Substitutions in a minibinder against a mycobacterial acetyltransferase

The target is an acetyltransferase from Mycobacteriaceae.

Target sequence: MPNTQILAGPQVRLRPPAVEDAEALFTRIASDPEVTKYLAWRPHSGVTETRRVITTLFNVADEQTWLIEVDGEVAGLCARRRPQPYSVELGYCLARQWWGRGLMSEAVSLLLADVQPDPTVYRVTAHCHVDNAGSAGVLRRCGLTLEGRLARYGMFPNISDEPQDVLLFGKAVR

Starting minibinder sequence: MYVVALNLKEVDGLTEKEKKKSFEEAFKEVEYHREKAKKIKNEKDRKMALKTLDEAEELVKEIEKKGKVGVSLDIIIEEV

Predicted complex (target, then binder):
């Protein structure tokens, strides 16, 4: 289903990505190994790959993706998925120049606020690499609770070829 | 802080009367929320909400000018 939603807070604006965003997303996010370090995919090698992801992978099936804007600039990505009909899982990343300012916490808070009125959703989750203290901090500040450390749960190709431990965070919303 | 959620959709297959009504309803939705947003005490939140509503209104006007489809616009403004 197409994503037509805009979610706005005082510092960040979440909007649907468009193919015209490919250059900025590639330059600031998808090609940056520091941004992609804890993500499940390798840095993109060129803007053509980023354009293909925007047009073929974002907002398909149960996945919704927003571009994070800060002051009119492309600053990041965030997404929601439905791993079960009653559950929403979040994912996100932010370009390095915007780290450390509470902007990701605001973006996650916008997603949580948008999920709250949906009566079919009972819980929101996210997982992060055990060493990803920044992401864990965002999730705690947004009211998610650490539910466990999952041994060898996920692949993080920019860190290791072996499965890695993750921290699972969750919040019951009803 | 305040957040604004809006969902603007193009609606195909409408009669001319239905399209006209859809635009009237969308503009009313914007104005209702604009009056609500003016009352937000925090200046940063108020400016954000009003700017977002102005942008939504401009998008609705652009769609109306093309004359091909109607619209559906849902707006929520909440303190979180």
């Amino acid at each position: 289903m197409p994503n037509t939603q805009i979610l706005a807070g005082p510092q960040v604006r979440l909007r649907p990505p468009a193919v015209e965003d490919a250059e900025a997303l590639f330059t600031r996010i998808a090609s940056d190994p520091e941004v992609t370090k804890y993500l499940a995919w390798r840095p993109h090698s060129g803007v053509t790959e980023t354009r293909r992801v925007i047009t073929t992978l974002f907002n398909v099936a149960d996945e919704q993706t927003w571009l994070i804007e800060v002051d009119g600039e492309v600053a990041g990505l965030c997404a929601r998925r439905r791993p079960q009909p009653y559950s929403v899982e979040l994912g996100y990343c932010l370009a390095r120049q915007w780290w450390g300012r509470g902007l990701m916490s605001e973006a996650v808070s916008l997603l949580l606020a948008d999920v709250q009125p949906d009566p079919t959703v009972y819980r929101v989750t996210a997982h992060c690499h055990v060493d990803n203290a920044g992401s864990a901090g965002v999730l705690r500040r947004c009211g998610l609770t650490l539910e466990g450390r999952l041994a060898r749960y996920g692949m993080f190709p920019n860190i290791s070829d072996e499965p890695q431990d993750v921290l699972l965070f969750g919040k019951a919303v009803r | 802080m305040y957040v604004v959620a809006l969902n603007l959709k193009e609606v195909d297959g409408l009669t001319e009367k239905e399209k006209k009504k859809s635009f009237e309803e969308a503009f009313k939705e914007v104005e209702y929320h604009r009056e609500k947003a003016k009352k937000i005490k925090n200046e940063k939140d108020r400016k954000m909400a009003l700017k977002t509503l102005d942008e939504a209104e401009e998008l609705v006007k652009e769609i109306e000018k093309k004359g091909k489809v109607g619209v559906s616009l849902d707006i929520i403004i909440e303190e979180v």

All structures and binding outcomes here were predicted by a computer model, and none was measured.

In the first trial the binder took on p.Tyr2Gln, and its predicted engagement with the target was impaired. Tyr2, in the binder's first strand, had only grazed the target's Ala8, Gly9 and Pro10, yet with glutamine there the model could not place the binder with confidence. Such light contact does not explain the loss well. The aromatic ring may have supported the binder's own fold, but that is only an inference. The starting design remained the reference, meaning the best design so far and the one on which the next substitution was made.

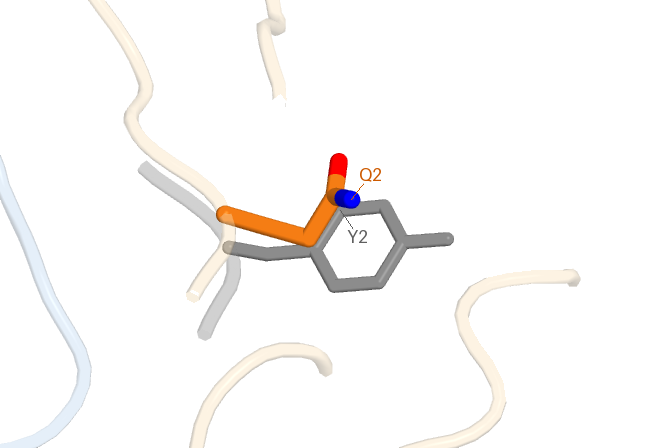
Close-up of p.Tyr2Gln, with the old side chain in gray and the new one in orange; target residues, blue in these close-ups, are too distant to be drawn here. Here and below, any dashes link polar atoms that lie close in one sampled model; the description keeps to bonds found in a majority of the models.

Trial 2 examined p.Met48Gln, and predicted binding was greatly diminished. Met48, in the binder's second helix, had lain against the target's Ala8, Gly9 and Pro10, where a strand runs into a loop. The glutamine variant had no reliable placement. Glutamine is nearly as long as methionine, but it ends in an amide that needs hydrogen-bond partners, which these small, nonpolar side chains cannot supply. That mismatch probably contributed, and the substitution was dropped.

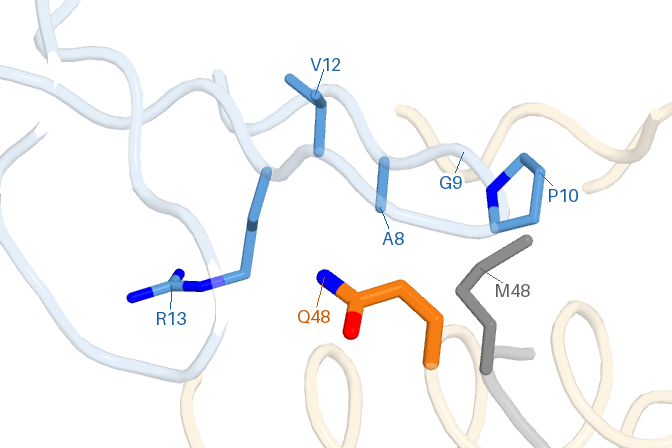
Close-up of p.Met48Gln with target residues Ala8, Gly9, Pro10, Val12 and Arg13.

Against the reference, p.Lys44Ile in trial 3 roughly tied on predicted binding. Lys44, a turn earlier in the same binder helix, had rested on the target's Pro10, and isoleucine did so too. Lysine has a hydrocarbon stem beneath its charged tip, so either residue can offer a proline ring some nonpolar surface. The charge seemed dispensable, but with no gain the reference kept its lysine.

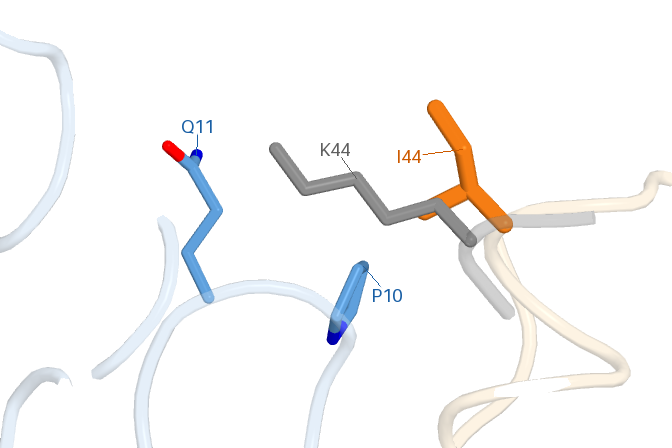
Close-up of p.Lys44Ile with target residues Pro10 and Gln11.

Next to the reference, the p.Glu55Asn variant of trial 4 was predicted to bind much worse. Glu55, further along the binder's second helix, had formed a salt bridge with Arg13 on a target strand. With asparagine, the model lost confidence in how the proteins met. Asparagine is shorter, uncharged and a poor helix former, so it may have offered the arginine little while also unsettling the helix. This trial could not separate those effects, and Glu55 stayed.

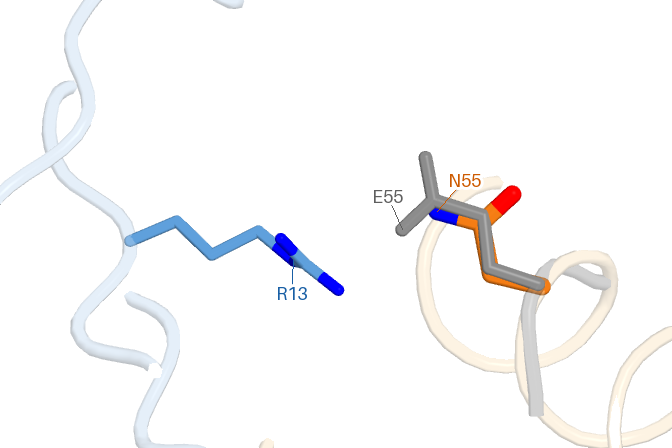
Close-up of p.Glu55Asn, with the variant laid onto the earlier design's pose and target residue Arg13 drawn.

Trial 5 brought p.Leu8Lys, which seemed not to matter for predicted binding. Leu8, in the binder's first strand, had made only glancing contact with the target's Thr4, and lysine was equally peripheral. Elsewhere, binder Lys44 came off target Pro10 and binder Met48 came off target Ala8, with no evident net cost. The side chain at position 8 apparently did little for the interface, and the reference was unchanged.

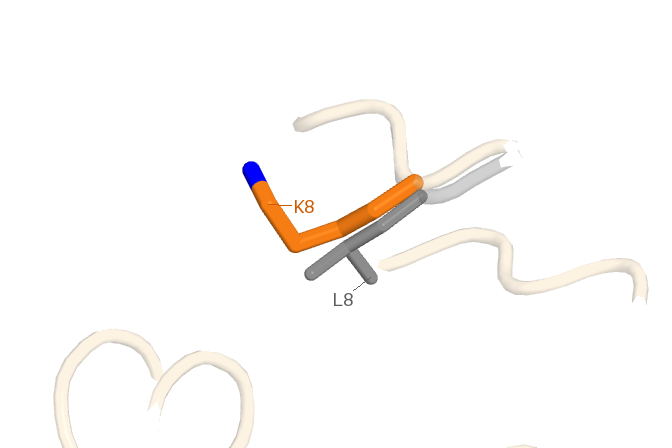
Close-up of p.Leu8Lys, with no target residue near enough to be drawn.

When the binder was edited by p.Met48Ile in trial 6, it was expected to bind far less strongly. In place of methionine's packing against the target's Ala8, Gly9 and Pro10, there was no trustworthy arrangement of the complex. Isoleucine is hydrophobic, but it is shorter and branches close to the backbone. Taken with the glutamine result, this suggested that the site needed both nonpolar character and a long, flexible chain able to drape over the loop. Met48 was retained.

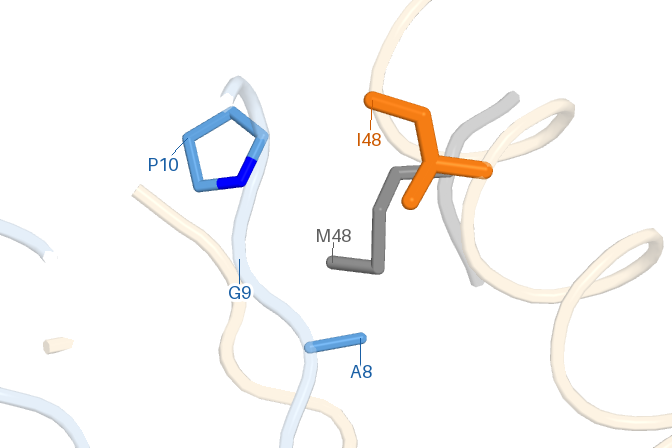
Close-up of p.Met48Ile with target residues Ala8, Gly9 and Pro10.

With p.Met1Ser in trial 7, the binder's modelled engagement with the target was severely impaired. The binder's Met1, at the start of its first strand, had packed against both Pro10 in the target's loop and Glu106 in a target helix. The serine variant could not be docked convincingly. A small hydroxyl side chain would hardly span those two parts of the target, so the likely cost was the loss of a nonpolar anchor at this end of the strand. The methionine stayed.

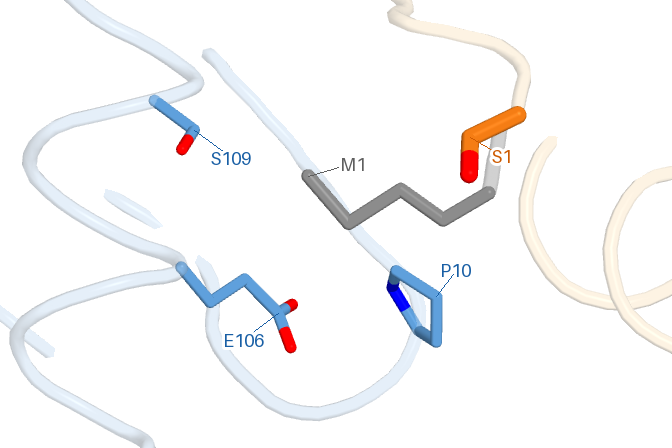
Close-up of p.Met1Ser with target residues Pro10, Glu106 and Ser109.

Trial 8 examined p.Glu78Met, and predicted binding was enhanced. Glu78, in the binder's second strand, had made no consistent contact with the target, whereas methionine settled against Ala113 on the target helix. An alanine's methyl group offers nothing to a carboxylate but suits a flexible, nonpolar side chain, which plausibly explained the gain. Removing a negative charge near the target's Asp114 may also have helped. This variant became the reference.

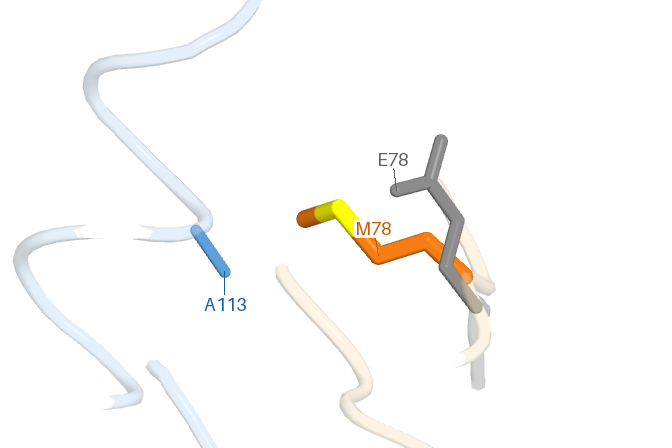
Close-up of p.Glu78Met with target residue Ala113.

Against that new reference, p.Ala5Arg in trial 9 lost on predicted binding. Ala5, in the middle of the binder's first strand, had only brushed the target's Ile6, Leu7 and Asp114. Arginine packed against Leu7 and formed a salt bridge with Asp114, so the contacts alone would have suggested an improvement. Perhaps taking a bulky charged group out of water and confining it beside a leucine cost more than the ion pair returned. The substitution was not carried forward.

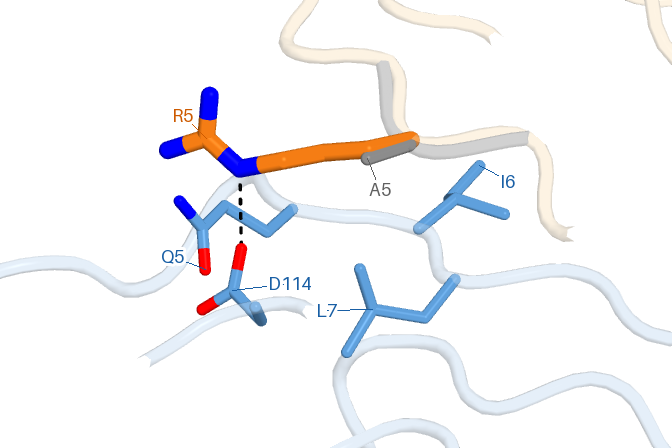
Close-up of p.Ala5Arg with target residues Gln5, Ile6, Leu7 and Asp114.

Next to the reference, the p.Glu55Ser variant of trial 10 bound worse in the model. The salt bridge to the target's Arg13 gave way to a faint touch. Other contacts shifted too: binder Asp45 met target Pro10 and binder Met48 met target Gln11, while binder Asn7, Lys44 and Met48 lost their packing on target Gln5, Pro10 and Ala8, respectively. Like asparagine, serine is short and polar, and it probably put too little in place of the lost interaction. Glu55 was kept.

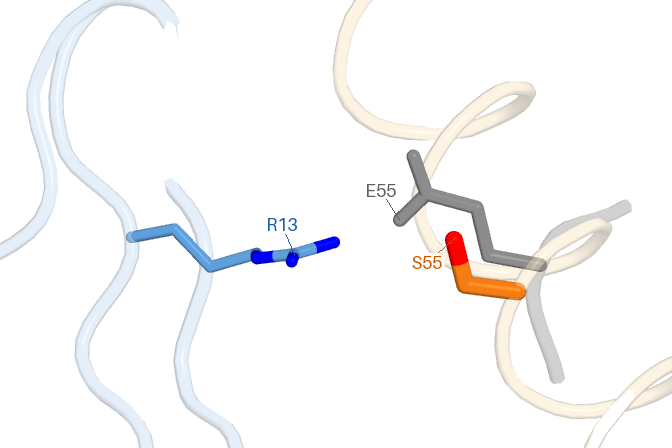
Close-up of p.Glu55Ser with target residue Arg13.

In trial 11, p.Val3Glu appeared to hurt predicted binding badly. Val3, in the binder's first strand, had packed against Leu110 on the target helix, and the glutamate variant yielded no dependable model of the complex. Valine favors strands and makes a natural partner for leucine. Glutamate would put a charge against that hydrophobic surface, near the target's similarly charged Glu106, and either feature could have been costly. The reference kept Val3.

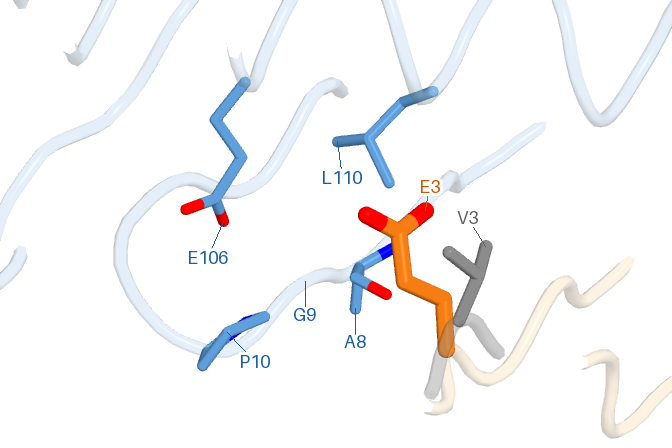
Close-up of p.Val3Glu, with the variant laid onto the earlier design's pose and target residues Ala8, Gly9, Pro10, Glu106 and Leu110 drawn.

When the binder was edited by p.Ala5Leu in trial 12, it was predicted to bind far more strongly. Where alanine had just skimmed the target's Ile6, Leu7 and Asp114, leucine packed against Leu7, Ala113 and Asp114, joining the target's strand and helix. Further along, binder Leu8 gained a backbone hydrogen bond with target Thr4, and binder Asn7 lost its hydrogen bond to that residue. Set beside the arginine result, this suggested an underfilled space that rewarded compact, nonpolar bulk more than charge pairing. This variant, carrying Leu5 and Met78, became the reference.

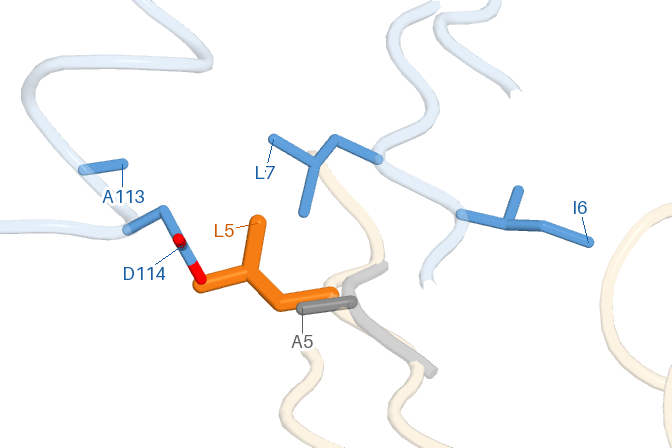
Close-up of p.Ala5Leu with target residues Ile6, Leu7, Ala113 and Asp114.

Once the binder took on p.Leu6Gly in trial 13, its predicted engagement with the target was sharply impaired. The binder's Leu6 had both hydrogen bonded to the target's Ile6, backbone to backbone, and packed against it. With glycine, the binder's position became uncertain. Glycine can still form backbone hydrogen bonds, but it has no side chain to pack and its flexibility disfavors a regular strand. Both effects probably weakened the pairing, and Leu6 stayed.

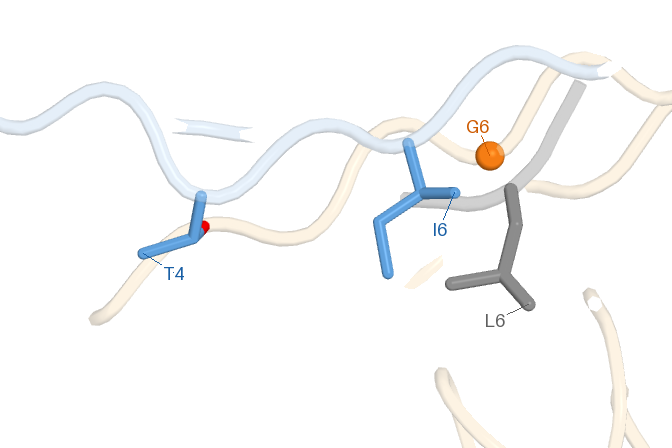
Close-up of p.Leu6Gly with target residues Thr4 and Ile6.

Trial 14 examined p.Val4Gly, and modelled binding was greatly diminished. The binder's Val4 had made a backbone hydrogen bond with the target's Ala8, and the glycine variant left the model unsure of the complex. Since that contact ran through the main chain, valine's role was probably indirect: its branched side chain favors the extended shape that presents the backbone for pairing, and it may also have supported the binder's fold. The substitution was discarded.

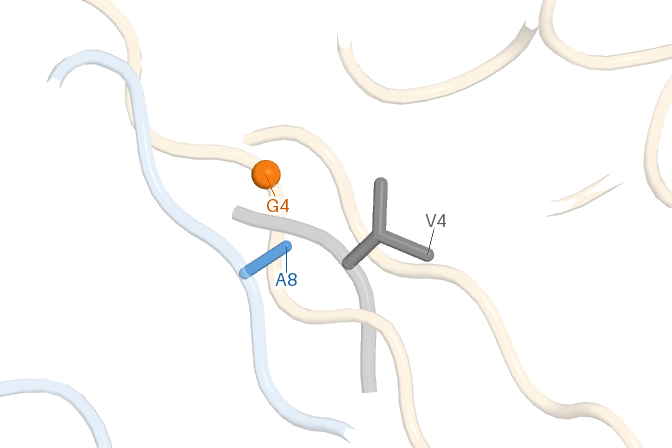
Close-up of p.Val4Gly with target residue Ala8.

Against the reference, p.Glu55Leu in trial 15 came out about even on predicted binding. The salt bridge was gone, but leucine packed against the target's Arg13 and Ile6. As with serine, binder Asp45 gained contact with target Pro10 and binder Met48 with target Gln11, while the Lys44 contact with Pro10 and the Met48 contact with Ala8 were lost. Because those shifts accompanied both a loss and a tie, the difference probably lay at position 55 itself. The salt bridge seemed replaceable by nonpolar packing, and glutamate and leucine also suit a helix better than asparagine or serine. The reference kept Glu55.

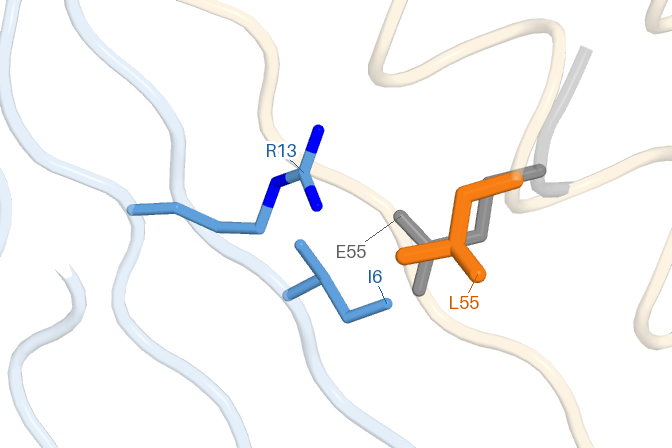
Close-up of p.Glu55Leu with target residues Ile6 and Arg13.

The best design overall was the one from trial 12, carrying p.Glu78Met and p.Ala5Leu. It was predicted to bind far better than the starting design, and its interface was modelled with confidence.

Final minibinder sequence: MYVVLLNLKEVDGLTEKEKKKSFEEAFKEVEYHREKAKKIKNEKDRKMALKTLDEAEELVKEIEKKGKVGVSLDIIIMEV

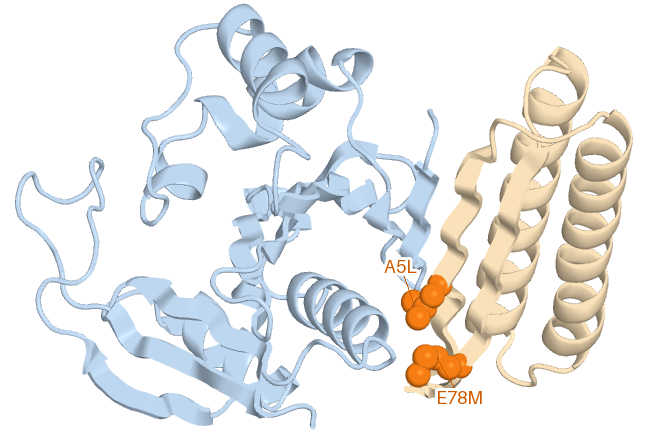
The whole final complex, with the target in pale blue, the binder in pale orange and the side chains that differ from the start as orange spheres.

For this target, the predictions favor a binder strand paired with the target's N-terminal strand. In the final model, binder Val4, Leu6, Leu8 and Glu10 made backbone hydrogen bonds with target Ala8, Ile6, Thr4 and Pro2, respectively, while binder Lys9 rested on target Asn3. Positions 4 and 6 appear to need real, strand-compatible side chains, whereas position 8 tolerated lysine. The favored side chains facing the target helix are nonpolar: Met1 against Glu106 and the nearby Pro10, Val3 against Leu110, and Leu5 between Leu7, Ala113 and Asp114. Methionine was also preferred to glutamate at binder position 78, although its contact with Ala113 was not among those of the final model.

On the binder's second helix, the predictions favor flexible, nonpolar Met48 over the target's Ala8, Gly9 and Pro10, with Thr52 also resting on Ala8. Position 44 accepts lysine or isoleucine against target Pro10, and position 55 needs either a salt bridge or hydrophobic packing at target Arg13. The predictions disfavor glycine in the pairing strand, serine at position 1, glutamine in place of Tyr2, glutamine or isoleucine at 48, and short polar residues at 55. They also disfavor glutamate at 3 and arginine at 5, even though the arginine found a salt bridge.